A tryptophan on a loop of the target, an Imm1 family immunity protein from Umezawaea, sits against the starting nanobody, with a patch of β-strands beside it. All structures and binding effects here are computed rather than measured, and they may be mistaken.

Target sequence: MVALNAWYGDELISLHGADDLNVLLDRMTREHAGAQAPPLLQISRRERGSWAILHIGLNHDRGVVGHTDKSGAVLSTDGTAPTGPQLTYDHRGEPHPMPSNAEVPAANVRQAAHDFLQANGARPTCVRWQVTVSPAD

Starting nanobody: EVQLVESGGGLVQTGDSLRLSCAASGSGVNIHNAAWFRQAPGKQRELVARVIGSGSANYADFAKVRFTISRDTAKQTVYLQMSSLRPEDTAVYYCAVVHRLRDYWGQGTQVTVSS

Here is the predicted structure of the unmutated complex.
Amino acid sequence: MVALNAWYGDELISLHGADDLNVLLDRMTREHAGAQAPPLLQISRRERGSWAILHIGLNHDRGVVGHTDKSGAVLSTDGTAPTGPQLTYDHRGEPHPMPSNAEVPAANVRQAAHDFLQANGARPTCVRWQVTVSPAD
Amino acid sequence: EVQLVESGGGLVQTGDSLRLSCAASGSGVNIHNAAWFRQAPGKQRELVARVIGSGSANYADFAKVRFTISRDTAKQTVYLQMSSLRPEDTAVYYCAVVHRLRDYWGQGTQVTVSS
Repeated sequence: MVALNAWYGDELISLHGADDLNVLLDRMTREHAGAQAPPLLQISRRERGSWAILHIGLNHDRGVVGHTDKSGAVLSTDGTAPTGPQLTYDHRGEPHPMPSNAEVPAANVRQAAHDFLQANGARPTCVRWQVTVSPAD
Repeated sequence: EVQLVESGGGLVQTGDSLRLSCAASGSGVNIHNAAWFRQAPGKQRELVARVIGSGSANYADFAKVRFTISRDTAKQTVYLQMSSLRPEDTAVYYCAVVHRLRDYWGQGTQVTVSS
């Protein structure tokens, strides 16, 4: 039974459970170790009309997570002010800037992906969230 | 800024068909992640249909036989084709898009189905 759909770039990958999710996250980490703009993985529930979408980026020992549902969109934060240079992740071949405080430990990003799977797309609680204003739009 | 404008709503009779349109505009906008929601008076907003990326469309149970979501990327427009309309389909219909990790919503279009 497919639990999640994941988009790794333009590649659609069906995830049947936690093991498949770990294999994909490990693959993503391995293939993009040291990349200037690591990719953003897009994840959604495969079945039912859930609107919840999770975005995951992994950059060595840190990463980012975005969660969007009918109540709005939020991005991970380490809780500090975003005073450093913007981070860049690759969203479907395009650079996507993020505030410097968006990266959190990779372990928390991976846990958020698993929480999303287990809680039917609910917003994970293992990560601190912020609402961000896009400077480009 | 991204803007979504719904159109195509109106007053129709039970059994009629209606096509809703949602035109997306703004620099760099895309409609890769799109959905239709509806809200009837006194009820909470509910998902009608969605399409995320290259995935297949998904529908709420009440919609999966009678409604079809589609996209025209050349026109940056999301559609909801509704058929066999019933009075319980009466609602304001909203389109939504997730673009660059943000959600955008239209102002809605009223659909009223009379018996």

Numbering runs sequentially along each chain, without an antibody scheme. The tryptophan is target Trp51, surrounded by binder Ala35, Phe37, Arg50 and Val98. Each design makes edits to the reference, the best binder so far, initially the starting nanobody.

## Design 1: positions 52 and 96

Introducing Ile52Arg/Ala96Phe sharply decreases predicted affinity. In the reference, CDR2 Ile52 rests on target Trp7, Ser44 and Ile53, while CDR3 Ala96 only grazes target Trp51. The variant has no reliable placement. A charge on that largely nonpolar patch or a bulky ring beside the tryptophan could be responsible.

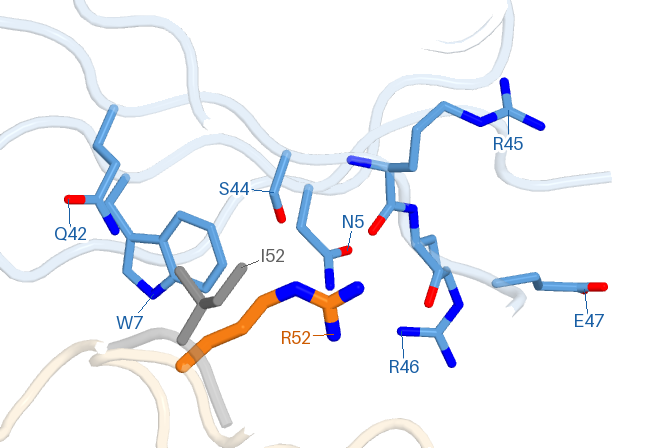
Ile52Arg laid onto the reference pose, with the old side chain gray, the new one orange and target residues, including Trp7 and Ser44, blue. Only one of the repeated predictions is pictured each time, with dashes for its possible hydrogen bonds; the text follows the consensus of the predictions, so the two can differ.

## Design 2: positions 58 and 104

Predicted affinity with Asn58Lys/Tyr104Gln is severely compromised. CDR2 Asn58 brushes target Arg46 and Arg48, and CDR3 Tyr104 brushes target Asp137. Lysine might be repelled by the arginines, but the variant's pose is uncertain and such faint contacts do not explain so large a loss.

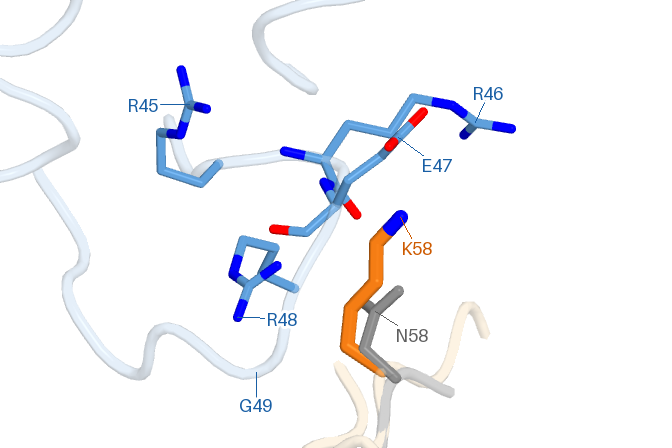
Asn58Lys laid onto the reference pose near target Arg46, Glu47 and Arg48.

## Design 3: positions 54 and 103

Against the reference, Ser54Glu/Asp103Leu is predicted to bind more strongly. CDR2 position 54 trades a hydrogen bond to target Trp7 for a salt bridge with target Arg92. In CDR3, Leu103 gives up the aspartate's bond to the target Ala73 backbone but still lies against target Thr68 and Gly72. Binder Leu47 and Ile52 gain contact with target Trp51, and the binder Arg45 backbone bonds to target Lys70. Leucine may be cheaper to bury than aspartate, though neither edit is isolated. Both carry forward.

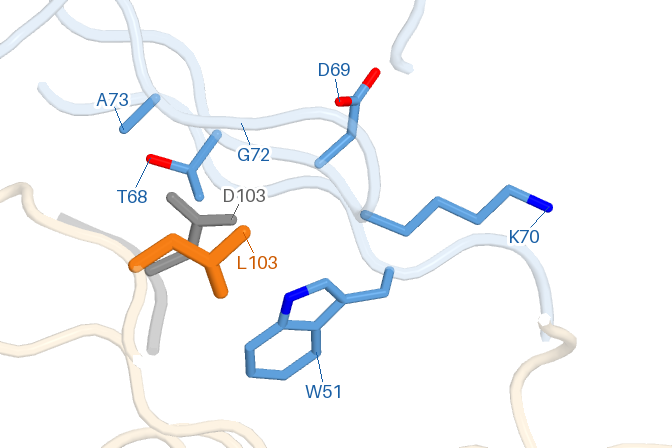
Asp103Leu beside target Thr68, Lys70, Gly72 and Ala73.

## Design 4: positions 98 and 101

After Val98Trp/Leu101His, the binder is expected to bind far more loosely. Both sit in CDR3: Val98 meets target Trp51, Ile53 and Thr68, and Leu101 meets target Leu40, His55 and His96. No dependable complex emerges. Tryptophan may be too large, or histidine a poor substitute for a flexible, nonpolar side chain.

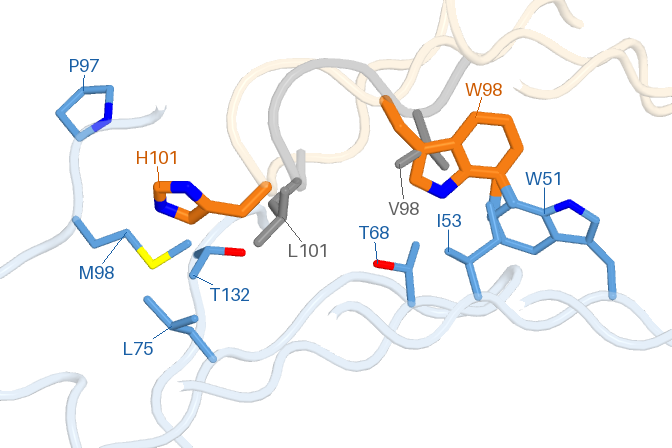
Val98Trp/Leu101His with target Trp51, Ile53, Thr68 and Met98.

## Design 5: positions 33 and 98

Introducing Asn33Ala/Val98Gln greatly lowers computed affinity. CDR1 Asn33 hydrogen-bonds to target Gln42 and touches target Ile53; alanine loses both and meets target Trp51 instead. Gln98 bonds to target Thr68 but forfeits valine's packing, and the binder's Glu54 salt bridge also goes. The new hydrogen bond seems poor compensation.

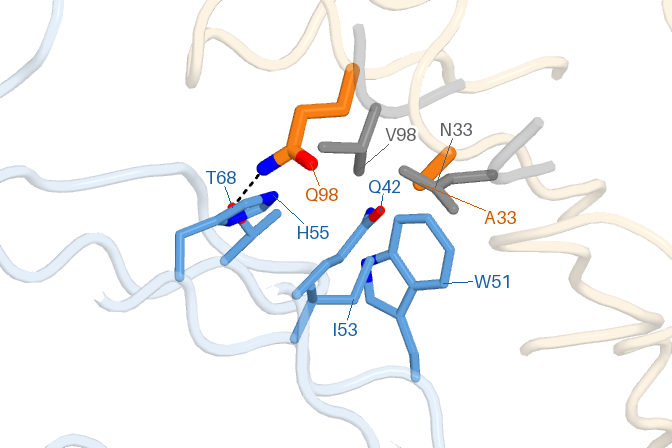
Asn33Ala/Val98Gln facing target Gln42, Trp51, Ile53 and Thr68.

## Design 6: positions 33 and 52

Modelled affinity for Asn33Lys/Ile52Arg is badly compromised. Long cationic side chains replace the binder's hydrogen-bond partner for target Gln42 and its cover over target Trp7, Trp51 and Ile53. They probably suit this uncharged surface poorly, although no trustworthy pose shows where they go.

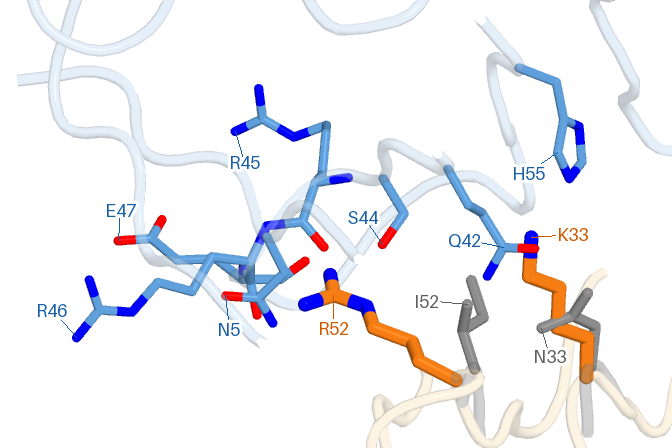
Asn33Lys/Ile52Arg laid onto the reference pose near target Asn5, Gln42 and Ser44.

## Design 7: positions 100 and 103

Arg100Lys/Leu103Ile is computed to bind more weakly than the reference. CDR3 Arg100 forms a salt bridge with target Glu94. Lysine loses it, while staying against target His96 and adding a backbone hydrogen bond there. Ile103 keeps leucine's partners, but binder Leu47 leaves target Trp51. Either the missing bridge or the altered branching could account for the drop.

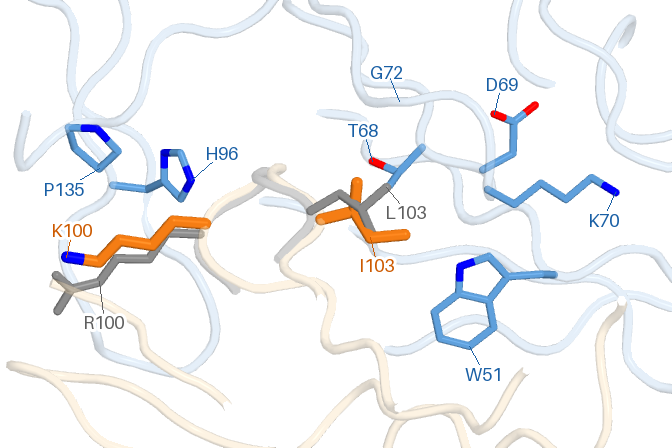
Arg100Lys/Leu103Ile with target Thr68, Gly72 and His96.

## Design 8: positions 32 and 102

After His32Tyr/Arg102Gln, the binder is expected to bind tighter. CDR1 Tyr32 keeps histidine's contact with target Arg92 and adds a hydrogen bond. In CDR3, Arg102 reaches target Val133 and Pro135, whereas glutamine lies along target Thr132 to Ser134 and bonds to both the side chain and backbone of that threonine. Binder Leu103 gains target Lys70. These gains apparently outweigh losing the binder's Glu54 salt bridge, and both edits join the reference.

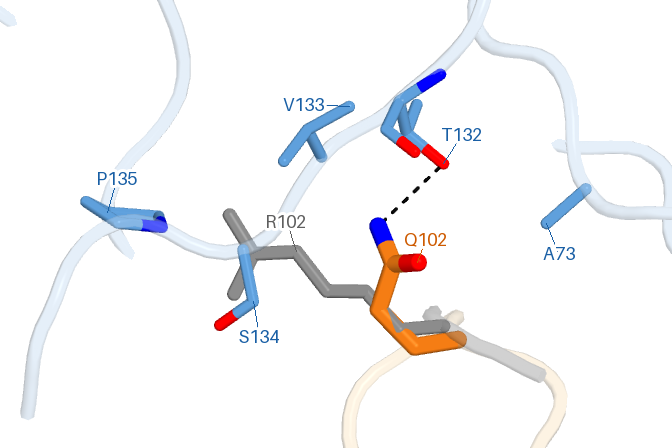
Arg102Gln alongside target Thr132, Val133, Ser134 and Pro135.

## Design 9: positions 54 and 56

Introducing Glu54Ser/Ser56Gly increases predicted affinity. Without its salt bridge, Glu54 only skims target Trp7, and returning to serine restores the original hydrogen bond to that residue. CDR2 position 56 has no lasting target contact before or after, so any contribution from glycine may come through loop shape. This becomes the reference.

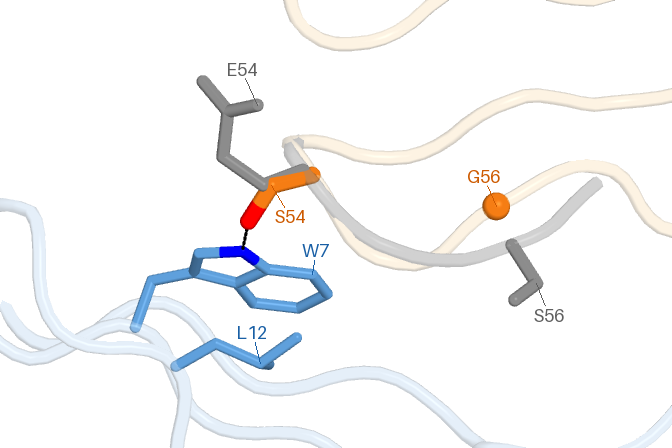
Glu54Ser/Ser56Gly near target Trp7 and Leu12.

## Design 10: positions 32 and 104

Computed affinity with Tyr32Asp/Tyr104Leu is compromised. Asp32 replaces tyrosine's packing against target Arg92 with a salt bridge and touches target Trp7, while Leu104 loses a faint contact with target Ser134. Other contacts form, but binder Ile52 comes away from target Trp7, Ser44 and Trp51. That lost packing may cost more than the charge pair returns.

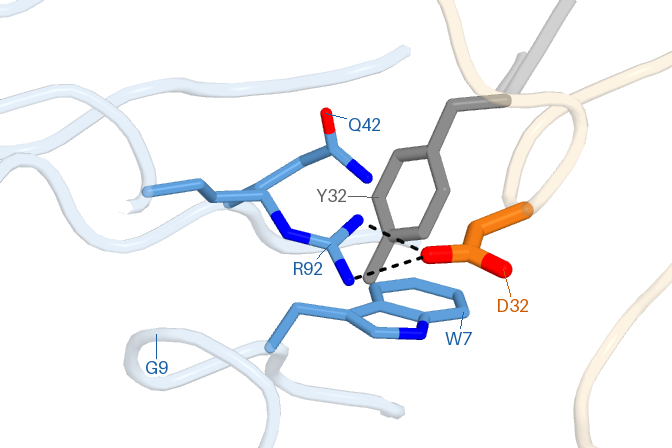
Tyr32Asp with target Trp7, Gln42 and Arg92.

## Design 11: positions 58 and 98

Asn58Trp/Val98Tyr is about equivalent to the reference in predicted binding. Trp58 lies against target Arg48 and Gly49, on a loop that asparagine hardly reaches. Tyr98 retains valine's partners and adds target His55, so a ring can fit here. Binder Asp61 loses its salbridge to target Arg48, perhaps cancelling the gains. Neither edit is kept.

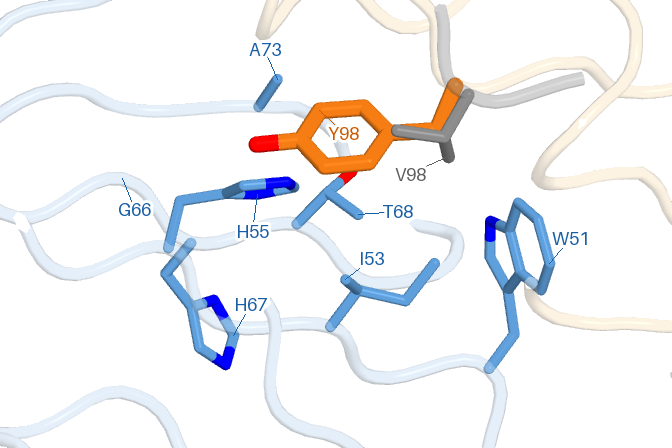
Val98Tyr among target Trp51, Ile53, His55 and Thr68.

## Design 12: positions 53 and 101

After Gly53Arg/Leu101Phe, modelled binding is far looser. CDR2 Gly53 sits just within reach of target Trp7 and Gln42, and Leu101 leans on target His55. Both edits add bulk, so crowding is plausible at either site, but the variant's placement is too uncertain to tell.

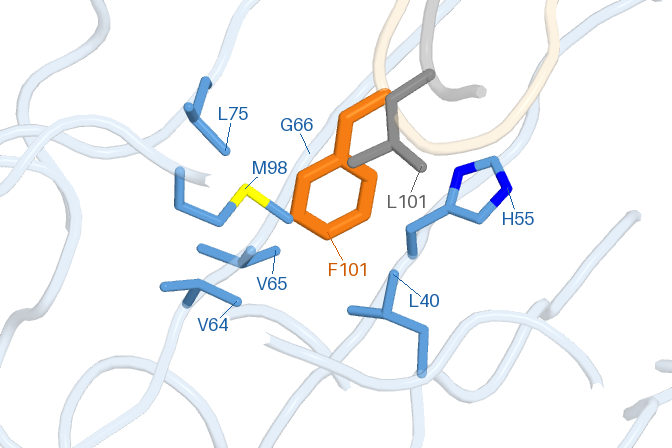
Leu101Phe with target Leu40, His55, Leu75 and Met98.

## Design 13: positions 52 and 101

Introducing Ile52Ala/Leu101Phe cuts predicted affinity steeply. Alanine is probably too short to span target Trp7, Ser44, Trp51 and Ile53 as isoleucine does, and again no reliable pose results. Suspicion also falls on Phe101, shared with the previous design, but it is not tested alone.

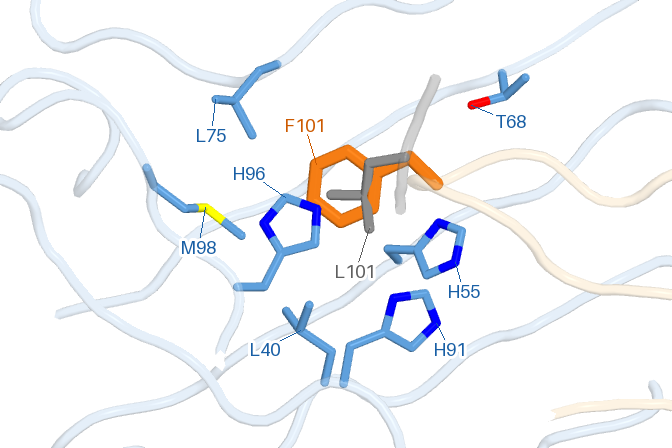
Leu101Phe near target Leu40, His55, His91 and His96.

## Design 14: positions 58 and 102

Predicted affinity for Asn58Arg/Gln102Arg is essentially unaltered. Arg58 contacts target Glu47 and Arg48 and bonds to the target Arg46 backbone, at the price of approaching that residue's positive charge. Arg102 retains only a trace of glutamine's contact with target Thr132. Gains and losses may balance, and the reference stands. Positive charge alone at binder position 58 is thus a doubtful explanation for design 2.

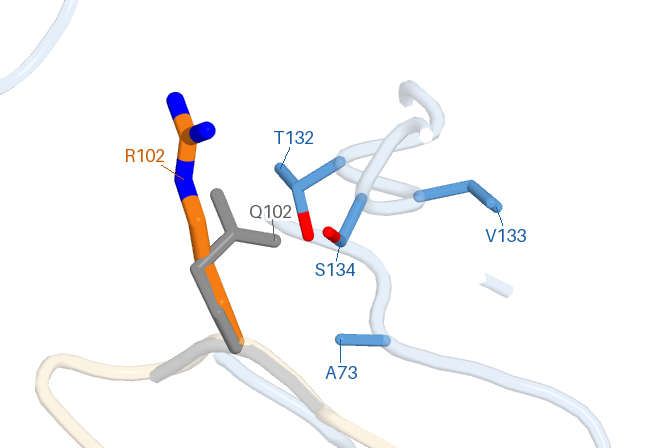
Gln102Arg beside target Ala73 and Thr132.

## Design 15: positions 32 and 103

Against the reference, Tyr32His/Leu103Gln is computed to bind about equally well. Histidine stays against target Arg92. Gln103 exchanges leucine's packing with target Lys70 and Gly72 for contact with target Thr68 and hydrogen bonds to target Trp51 and the Asp69 backbone. A neutral polar side chain seems acceptable here when it finds partners. The edits are not carried forward.

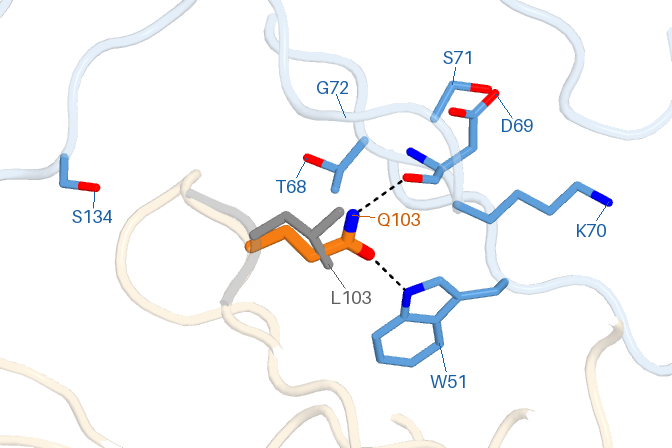
Leu103Gln with target Trp51, Thr68 and Asp69.

## Design 16: positions 33 and 103

After Asn33Ser/Leu103Gln, the binder is predicted to bind much more loosely. Gln103 makes the same contacts as in design 15, which points toward Ser33 as the cause. Serine still bonds to target Gln42 but no longer reaches target Ile53, suggesting that asparagine's packing matters alongside its hydrogen bond.

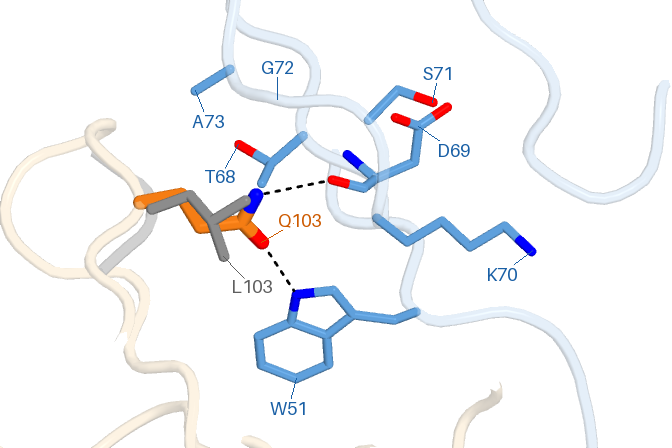
Leu103Gln beside target Trp51 and the stretch from Thr68 to Ala73.

## Design 17: positions 32 and 98

Introducing Tyr32His/Val98Gly greatly decreases modelled affinity. No convincing pose remains. Histidine beside target Arg92 is tolerated in design 15, so glycine is the likelier cause. It removes the side chain that meets target Trp51, Ile53 and Thr68, and may also loosen CDR3.

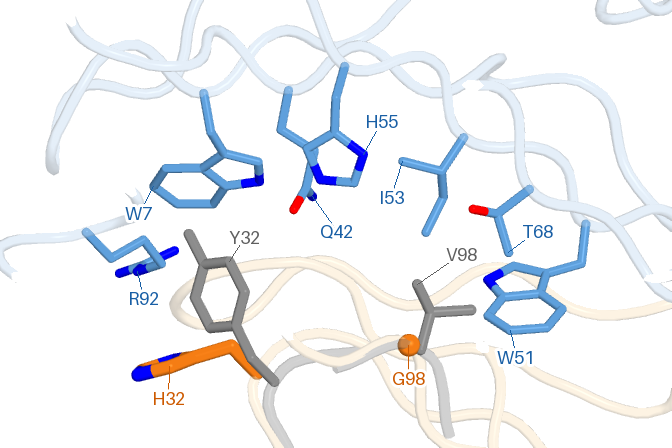
Tyr32His/Val98Gly with target Trp51, Ile53, Thr68 and Arg92.

## Design 18: positions 35 and 102

Expected affinity with Ala35Phe/Gln102Asn is compromised. CDR1 Phe35 touches target Trp51, as alanine does, but binder Ile52 and Val98 both lose that tryptophan, as though the larger ring displaces them. Asn102 swaps packing against target Thr132 for a hydrogen bond, and its share of the outcome is unresolved.

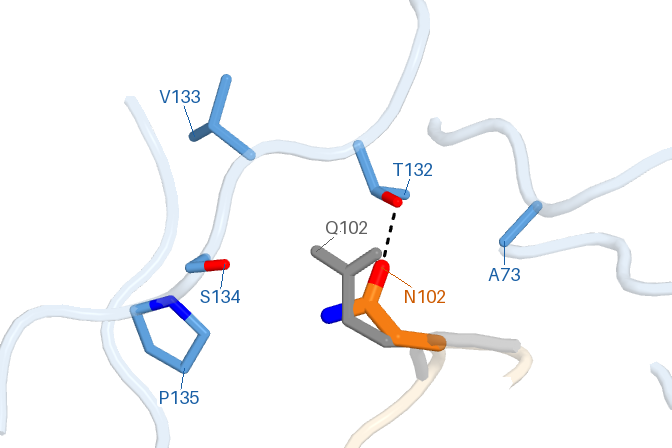
Gln102Asn near target Thr132, Val133 and Ser134.

## The resulting binder

The best overall is design 9, predicted to bind far better than the start. It carries His32Tyr/Ser56Gly/Arg102Gln/Asp103Leu, with position 54 back at serine.

Final sequence: EVQLVESGGGLVQTGDSLRLSCAASGSGVNIYNAAWFRQAPGKQRELVARVIGSGGANYADFAKVRFTISRDTAKQTVYLQMSSLRPEDTAVYYCAVVHRLQLYWGQGTQVTVSS

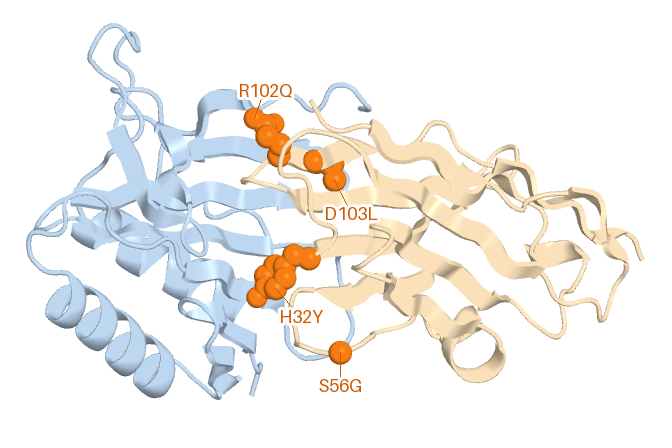
The whole final complex, with the target pale blue, the binder pale orange and side chains that differ from the start as orange spheres.

## What this target wants

The predictions favor close nonpolar packing around target Trp51 and Ile53. The binder supplies it with a small Ala35, framework Phe37, an aliphatic Ile52 and Val98, where tyrosine also appears tolerable. Binder Asn33 both bonds to target Gln42 and touches target Ile53, while Leu101 covers target His55. Every design replacing binder residue 33, 52 or 101 fares far worse, though always with a second edit.

Around this core, the predictions favor neutral binder side chains: a ring at 32 against target Arg92, serine at 54 for target Trp7, glutamine at 102 by target Thr132, and leucine or glutamine at 103 along target Thr68 to Gly72. The salt bridges from binder Asp61 and Arg100 also look worth preserving.

They disfavor long cationic residues at binder positions 33, 52 and 53, rings at 35 and 101, and shortened side chains at 33, 52 and 98. In these models, a new hydrogen bond or salt bridge does not appear to repay lost packing in the core.